# Antibody Fv mutations against a Microbacteriaceae methyltransferase domain protein

The target is the Methylated-DNA-[protein]-cysteine S-methyltransferase DNA binding domain-containing protein from Microbacteriaceae.

Target sequence: MDEDFIEGVHAVVEGVPPGHVIAYSQVAALIGSRSARGVGRVMRYYGSALPWWRVVRSDGVVPAERAARAAAHYDAEGTPYTVTANGLRLGRAAFTD

Starting heavy chain (HC) and light chain (LC), each numbered sequentially: VH: QVQLQQSRAELARPGASVKMSCKASGYTFTDFAIQWVKQRPGQALEWIGYINPSRGESKNNQKFKDKATLTADKSSSTAYMQLSSLTSDDSAVYYCARMPDEKDYWGQGTTLTVSS VL: DIVLTQSPAILSVTPGDSVSLSCRASQSVLDLLHWYQQRSHESPRLLITYANKLASGIPSRFSGNGSGTDFTLNINSVETEDFGMYFCQQGLYHPKTFGGGTKLEIK

Here is the predicted structure of the unmutated complex.
């Protein structure tokens, strides 16, 4: 993996304030990339030390397997979400500009 | 070293309003939501809601929608809860707390007594 | 709202006994279930997070298990400082809800 890309993802993700989320595609755009899948790979391999719950799909969906851990983080930070049949959904109010 | 210091006990009449405070120290106030919890004597805890100090936004239990107003003041690192239209059912200990992760932090509680 | 039903309501024991406290949710809360202790005239104190994870600074005689709807708090060899109230809380759905509590008292 490209070290500049990895560093860019880390910098953007660590800059997301508590109580907010960012889409994978928004992270990519901020580092001059179109690779939301590349951001996902960085988060998978290097993301355990990052606030991983703050990076979500653009539709706001958090899958069921991560729902309990994500919900706890969202409540701790005051991030609005709803529980769905398939996990959690974050509305537009949770996203950064 | 995280500390939540709550305001002193309140005595109020039915129909009045009271505003309690919860002063946070030992962490970055805007990083965490402050929740409020009600406990009447010998009864279960009830979740009132939380305030997000960064956004100034609250999430309230529907039961308390018209009873409790949650606010925060970033400059003093203090969260507030205002209870309106008081009745004897509002007599309780009220706690502020951060939501649990691996560790919890609770204020000492503020006792409200509503008597005629 | 998610109802958490705790049983028994009162549990009378002698120090050194081992006990189990039950919490049942009206629908699945996954593993996002916390246990708190509350001694007389004190604020609640977190014992267990995520159904089975021991909170920071809590003695290993406390343990938890369960997922979905059925949860248990275990206290192995109750000590005198353990007497008081025990509550479960679900953290998944809004509003957050607590169980009615179990009073652990000396026989």
């Amino acid at each position: 993996m490209d070290e500049d890309f990895i560093e860019g993802v880390h910098a953007v993700v660590e800059g997301v304030p508590p109580g907010h989320v960012i889409a994978y595609s928004q992270v990519a755009a901020l580092i001059g990339s179109r690779s939301a899948r590349g951001v996902g790979r960085v988060m998978r391999y290097y993301g355990s030390a990052l606030p991983w719950w703050r990076v979500v799909r653009s539709d706001g969906v958090v899958p069921a397997e991560r729902a309990a851990r994500a919900a706890a983080h969202y409540d701790a930070e005051g991030t609005p979400y709803t529980v769905t049949a398939n996990g959690l959904r974050l509305g537009r109010a949770a996203f950064t500009d | 070293q995280v500390q939540l210091q709550q305001s002193r006990a309140e005595l109020a009449r039915p129909g009045a309003s009271v505003k309690m405070s919860c002063k946070a120290s030992g962490y970055t106030f805007t990083d965490f939501a402050i929740q409020w919890v009600k406990q009447r004597p010998g009864q279960a805890l009830e979740w009132i809601g939380y305030i997000n100090p960064s956004r100034g936004e609250s999430k309230n239990n529907q039961k308390f929608k018209d009873k409790a107003t949650l606010t925060a003041d970033k400059s003093s690192s203090t969260a507030y809860m205002q209870l309106s239209s008081l009745t004897s059912d509002d007599s309780a200990v009220y706690y502020c707390a951060r939501m649990p992760d691996e560790k919890d932090y609770w204020g000492q509680g503020t006792t409200l007594t509503v008597s005629s | 709202d998610i109802v958490l039903t705790q049983s028994p309501a009162i549990l009378s024991v002698t120090p050194g006994d081992s006990v189990s406290l039950s919490c049942r949710a009206s629908q699945s809360v996954l593993d996002l279930l916390h246990w708190y202790q509350q001694r007389s005239h004190e604020s609640p104190r977190l014992l267990i997070t995520y159904a089975n994870k021991l909170a920071s600074g809590i003695p290993s005689r406390f343990s938890g298990n369960g997922s979905g709807t059925d949860f248990t708090l275990n206290i192995n060899s109750v000590e005198t400082e353990d007497f008081g109230m025990y509550f479960c809380q679900q953290g998944l759905y809004h509003p957050k809800t607590f169980g009615g509590g179990t009073k652990l008292e000396i026989k």

All structures and outcomes here are computed predictions, and none is a laboratory measurement.

## Step 1: LC Leu32 to Val and LC Tyr93 to Phe

LC Leu32 lies against the target's helical Ala68 and Ala72, and LC Tyr93 touches target Val83. The double mutant is predicted to bind far worse than the starting design. It has no reliable placement on the target. Valine may be too short to reach the alanines, but the lost tyrosine hydroxyl could also matter.

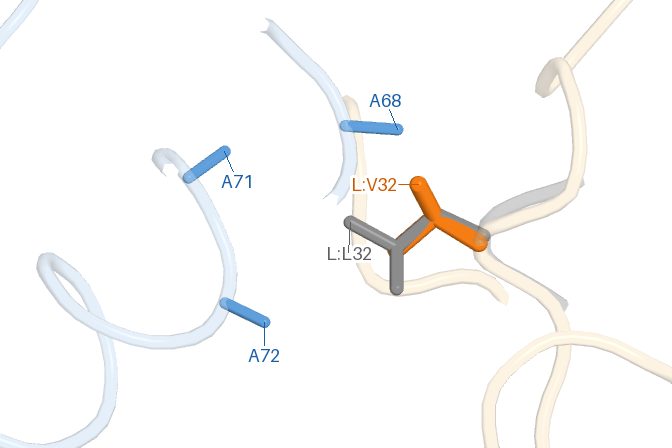
LC Leu32 to Val beside target Ala68, Ala71 and Ala72, with the old side chain gray, the new one orange and target residues blue. Dashes in these pictures mark polar contacts in a single prediction; the description keeps to bonds found in a majority of the models.

## Step 2: HC Arg55 to Tyr

HC Arg55, in CDR-H2, rests against target His20 and hydrogen bonds to it and to the backbone of target Ala93. Tyrosine is predicted to destabilize the complex severely. The binding geometry becomes uncertain, perhaps because a rigid ring cannot replace a flexible, positively charged hydrogen bond donor.

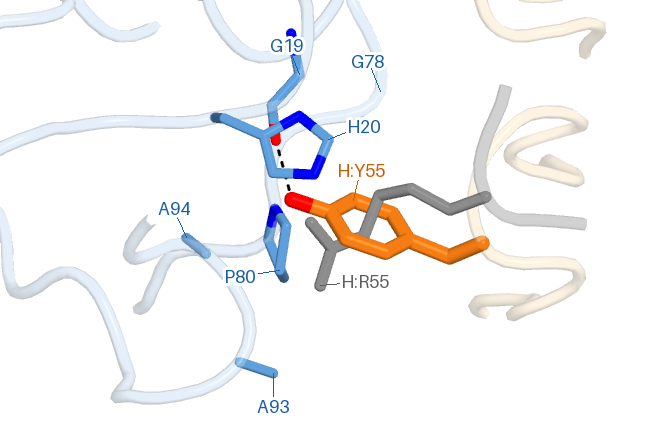
HC Arg55 to Tyr near target His20 and Ala93.

## Step 3: HC Arg55 to Asn and LC Leu30 to Gly

This step replaces the same arginine along with LC Leu30, which touches target Ala68. The variant is predicted to bind much worse. No dependable arrangement emerges. Asparagine is probably too short to span target His20 and Ala93, and glycine removes a hydrophobic contact, so either could be responsible.

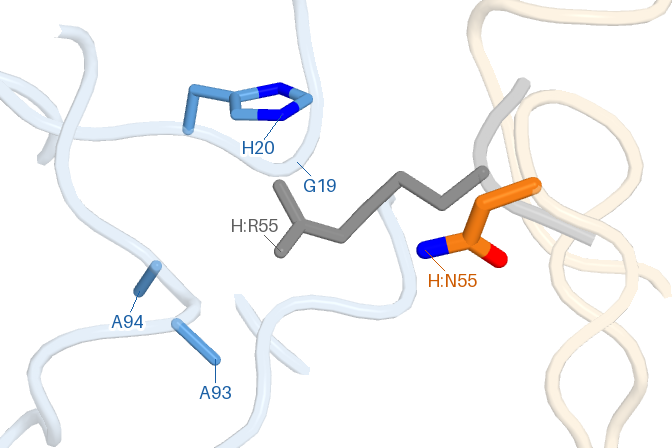
HC Arg55 to Asn near target His20 and Ala93.

## Step 4: LC Leu30 to Gln and LC Leu32 to Tyr

Together these CDR-L1 leucines cover target Ala68 and Ala72. Replacing them is predicted to destabilize the complex greatly. The Fv no longer docks convincingly. An alanine-rich surface plausibly suits aliphatic side chains better than a polar amide or a bulky ring, although the mutations are not separated.

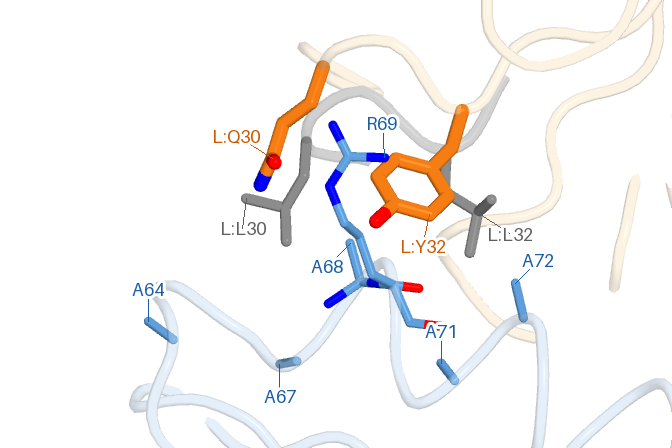
LC Leu30 to Gln and LC Leu32 to Tyr near target Ala68, Ala71 and Ala72.

## Step 5: HC Tyr50 to Leu and LC His94 to Ile

HC Tyr50 lies over target Gly78, while LC His94 hydrogen bonds to target Asp75 and touches target Tyr81. The pair is predicted to bind far worse. Its position on the target is unresolved. Both aromatic rings are gone, and isoleucine cannot hydrogen bond to the aspartate, which may add to the damage.

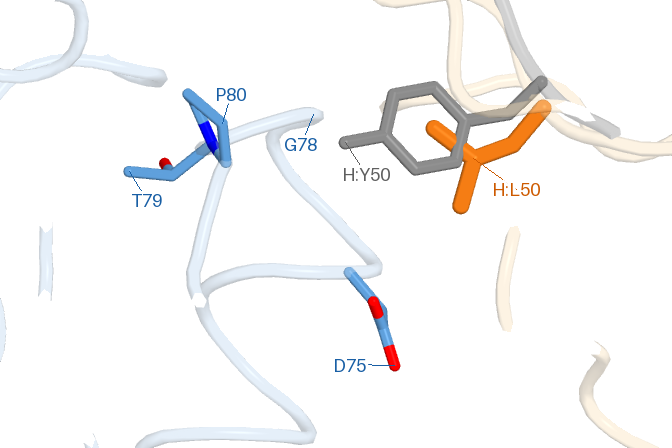
HC Tyr50 to Leu, laid onto the earlier design's pose, near target Asp75 and Gly78.

## Step 6: LC Asp31 to Gly and LC His94 to Tyr

LC Asp31 forms a salt bridge with target Arg69, and LC His94 engages target Asp75 and Tyr81. Predicted binding is about the same, so the starting design remains the running best. LC Tyr94 keeps the histidine's contacts, but the salt bridge disappears and LC Leu30 leaves target Ala68. A gain at one site may offset a loss at the other.

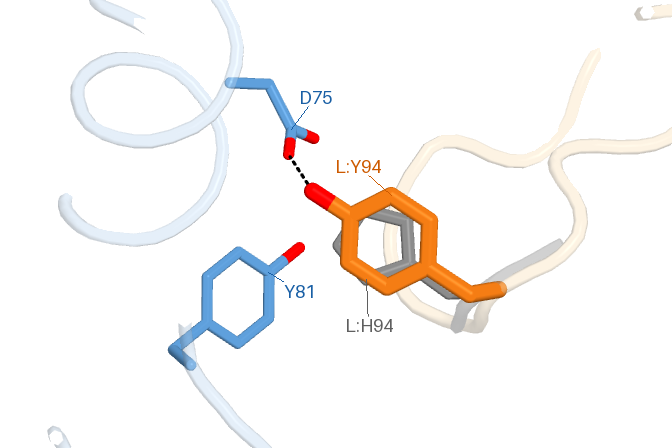
LC His94 to Tyr beside target Asp75 and Tyr81.

## Step 7: LC Tyr50 to Phe

LC Tyr50, in CDR-L2, sits against target Arg69 and Ala72. Phenylalanine is predicted to bind better, and this design becomes the running best. The ring keeps the same partners, while LC Leu32 loses touch with target Ala72. The contacts do not explain the gain, though removing a hydroxyl with no target partner might lower the cost of shedding water.

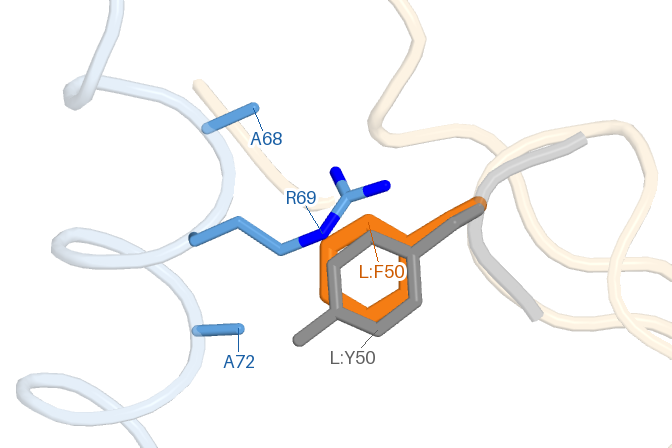
LC Tyr50 to Phe beside target Arg69 and Ala72.

## Step 8: HC Asn52 to Tyr and LC Gly91 to Ser

HC Asn52 touches target Gly78 and hydrogen bonds to its backbone, whereas LC Gly91 only grazes target Asp75 and Tyr81. The changes are predicted to destabilize the complex sharply. No trustworthy binding mode remains. Both add bulk close to the target, so crowding at either site is plausible.

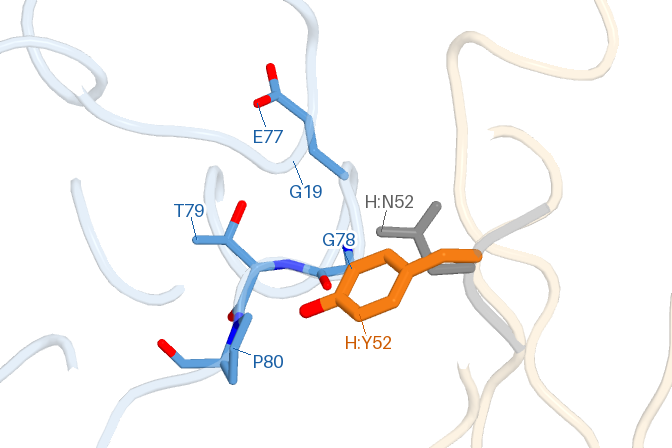
HC Asn52 to Tyr, laid onto the earlier design's pose, near target Glu77, Gly78 and Thr79.

## Step 9: HC Ala33 to Ser

HC Ala33, in CDR-H1, makes a backbone-to-backbone hydrogen bond with target Ala76. Serine leaves predicted binding essentially unchanged and is not kept. It retains that bond and adds others to the backbone of target Asp75 and Ala76. Meanwhile, HC Tyr50 shifts from target Gly78 to Asp75, HC Asn52 loses its hydrogen bond, and HC Asp31 leaves target Pro18. The gains and losses appear to cancel.

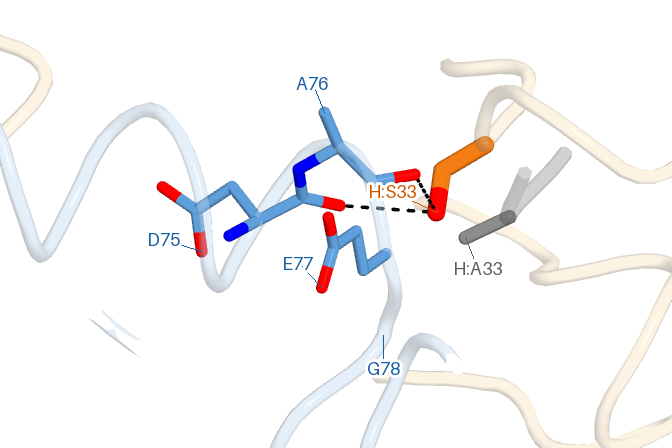
HC Ala33 to Ser beside target Asp75 and Ala76.

## Step 10: HC Tyr50 to Leu

The tyrosine over target Gly78 is now replaced alone. Leucine is predicted to bind far worse. It loses the glycine contact and merely brushes target Asp75. Glycine leaves its backbone exposed, and a flat ring probably covers that surface better than a short, branched side chain.

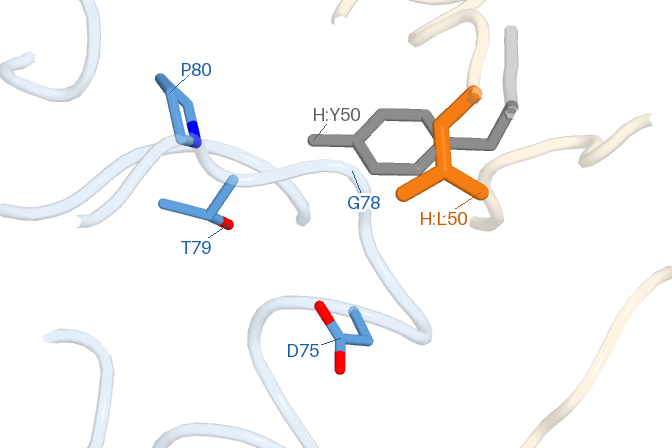
HC Tyr50 to Leu near target Asp75 and Gly78.

## Step 11: HC Arg55 to Lys and HC Asp101 to Pro

HC Arg55 links target His20 and Ala93, while HC Asp101, in CDR-H3, has no consistent target contact. The pair is predicted to stabilize the complex, and both mutations enter the running best. Lysine still touches target His20 and bonds to the Ala93 backbone, but drops the histidine hydrogen bond. Proline meets target Ala72 and His73. HC Gln35 gains a bond to the backbone of target Asp75, as HC Met99 leaves that residue and LC Lys96 loses its bond to target Tyr81. Proline may add nonpolar contact and stiffen the loop, but neither mutation can be credited alone.

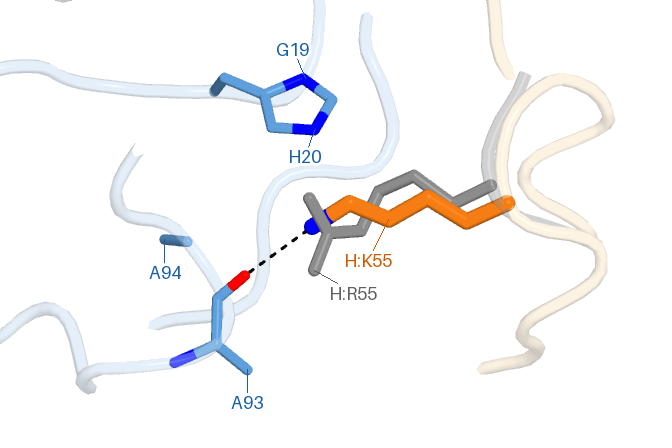
HC Arg55 to Lys near target His20 and Ala93.

## Step 12: LC Phe50 to Gln and LC Leu92 to Gln

LC Phe50 covers target Arg69 and Ala72, and the backbone of LC Leu92 hydrogen bonds to target Tyr81. With these glutamines the Fv is predicted to bind much worse. Its orientation becomes uncertain. A backbone bond could survive substitution, so lost hydrophobic surface at either site is the likelier cause.

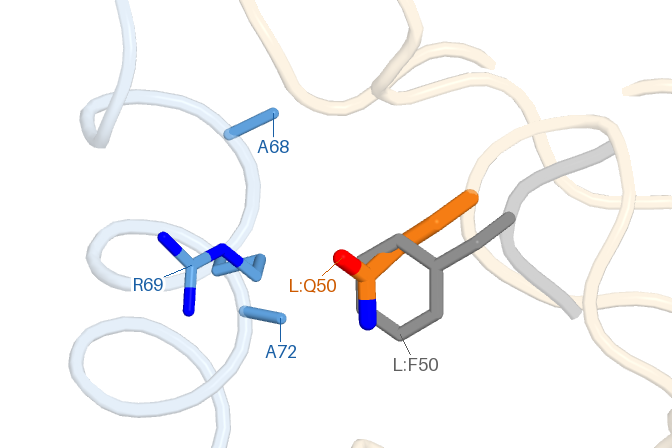
LC Phe50 to Gln near target Arg69 and Ala72.

## Step 13: HC Tyr50 to Asp

This step again replaces the ring over target Gly78. Aspartate is predicted to destabilize the complex strongly. Its negative charge lands near target Asp75, and HC Gln35 loses its bond to that residue's backbone. Repulsion probably compounds the loss of the ring.

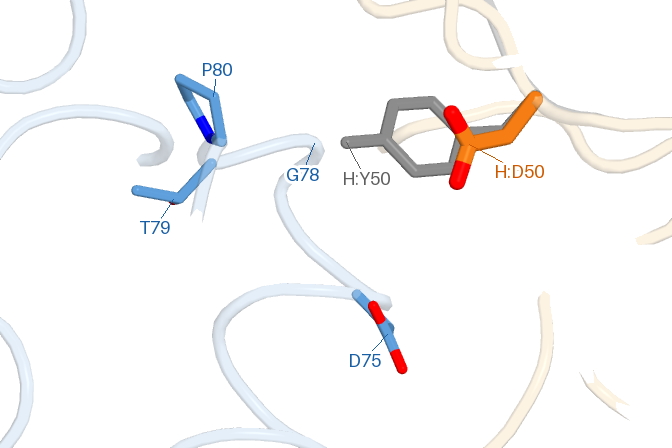
HC Tyr50 to Asp near target Asp75 and Gly78.

## Step 14: LC Phe50 to Tyr

The ring against target Arg69 and Ala72 regains its original hydroxyl. The reversion is predicted to bind far worse than the running best. Its contacts are unchanged and do not account for so large a drop, but the direction agrees with step 7.

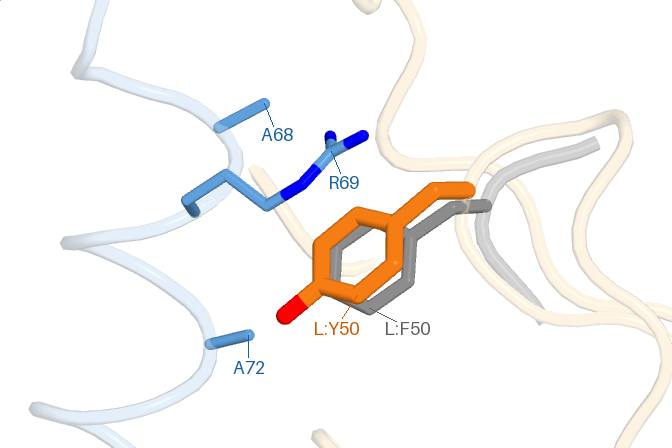
LC Phe50 to Tyr beside target Arg69 and Ala72.

## Step 15: LC His94 to Tyr

LC His94, which bonds to target Asp75 and touches target Tyr81, now changes with LC Asp31 intact. Tyrosine is predicted to bind better and joins the running best. It preserves those interactions, while the LC Gly91 backbone and LC Lys96 gain hydrogen bonds to target Tyr81. LC Lys96 fits less snugly against target Asp75 but keeps its salt bridge. The larger ring may seat CDR-L3 better. Losing LC Asp31 could have masked this benefit in step 6, although the background also differs.

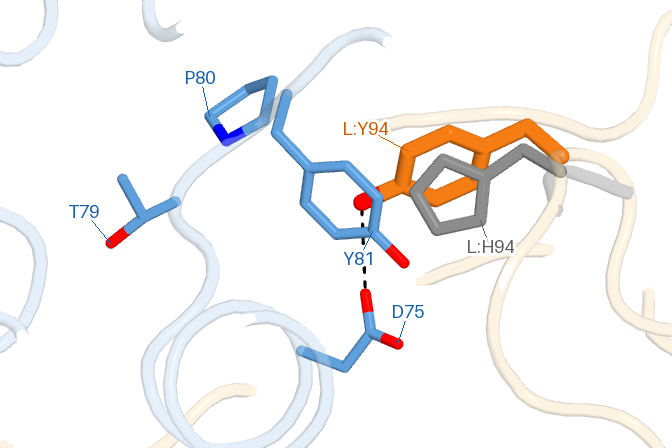
LC His94 to Tyr beside target Asp75, Pro80 and Tyr81.

## Step 16: HC Tyr50 to Arg and HC Lys55 to Arg

HC Tyr50 covers target Gly78, and HC Lys55 contacts target His20 and Ala93. The double mutant is predicted to bind worse. HC Arg50 nevertheless touches target Gly78 and bonds to its backbone, and HC Arg55 bonds to target His20 and the Gly19 and Ala93 backbones. These added hydrogen bonds do not explain the decline, which may reflect the cost of burying charge.

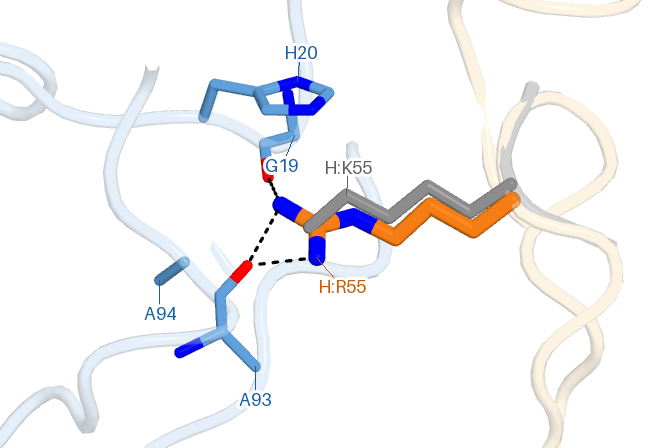
HC Lys55 to Arg near target Gly19, His20 and Ala93.

## Step 17: LC Leu30 to Ile

LC Leu30 rests on target Ala68. Isoleucine makes no appreciable difference to predicted binding, and leucine stays. The contact persists, suggesting that either aliphatic shape serves here.

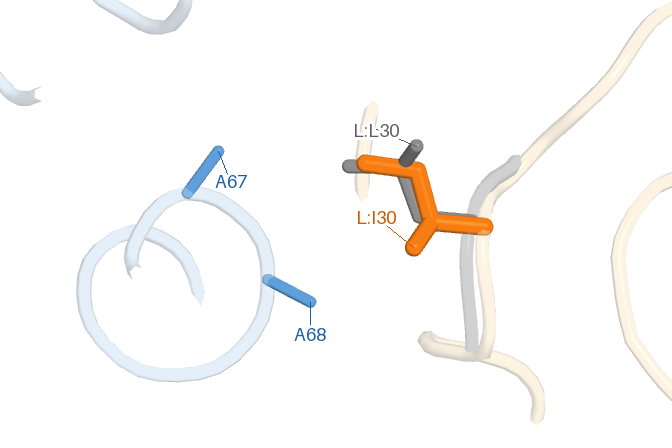
LC Leu30 to Ile beside target Ala67 and Ala68.

## Step 18: HC Phe32 to Tyr and HC Met99 to Arg

Both original residues only skim target Ala76. The variant is predicted to bind about as well as the running best and is not adopted. HC Tyr32 settles against the alanine, while HC Arg99 stays marginal. Both positions appear peripheral.

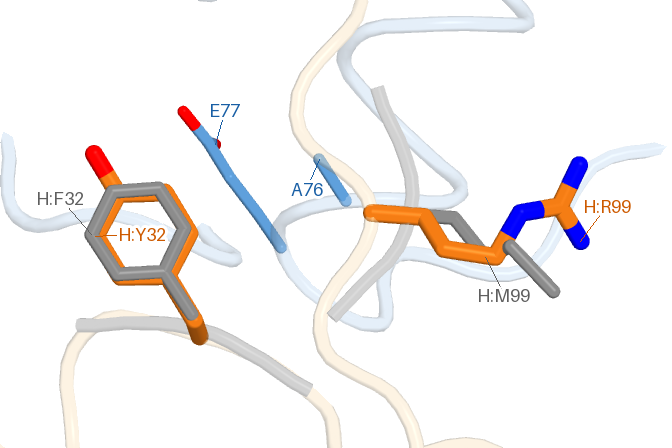
HC Phe32 to Tyr and HC Met99 to Arg near target Ala76 and Glu77.

## Final design

The best design comes from step 15 and combines HC Arg55 to Lys, HC Asp101 to Pro, LC Tyr50 to Phe and LC His94 to Tyr. It is predicted to bind far better than the start, with a confidently modelled interface.

Final sequences: VH: QVQLQQSRAELARPGASVKMSCKASGYTFTDFAIQWVKQRPGQALEWIGYINPSKGESKNNQKFKDKATLTADKSSSTAYMQLSSLTSDDSAVYYCARMPPEKDYWGQGTTLTVSS VL: DIVLTQSPAILSVTPGDSVSLSCRASQSVLDLLHWYQQRSHESPRLLITFANKLASGIPSRFSGNGSGTDFTLNINSVETEDFGMYFCQQGLYYPKTFGGGTKLEIK

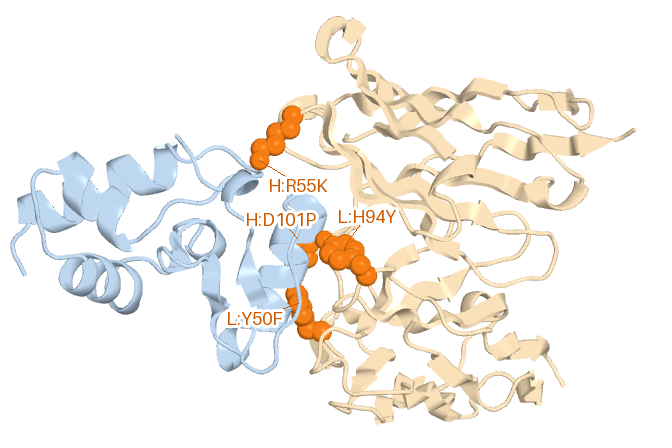
The final complex, with the target pale blue, the binder pale orange and side chains that differ from the start as orange spheres.

## What the predictions favor

Along the target helix from Ala68 to His73, the predictions favor mostly nonpolar partners: leucine or isoleucine at LC 30, leucine at LC 32 and phenylalanine at LC 50. LC Asp31 complements target Arg69. HC Pro101 reaches target His73, though it is tested only together with HC Lys55.

Around target Asp75 and Tyr81, they favor a hydrogen-bonding ring at LC 94, preferably tyrosine, alongside the positive LC Lys96. Target Gly78 suits the flat HC Tyr50 and the small, polar HC Asn52. Target His20 and Ala93 suit a long, positively charged side chain at HC 55.

The clearest changes to avoid are leucine or aspartate at HC 50, tyrosine at HC 55 and a restored hydroxyl at LC 50. Paired mutations also caution against polar replacements for the LC leucines and added bulk at HC 52 or LC 91. Extra hydrogen bonds alone do not ensure better predicted binding.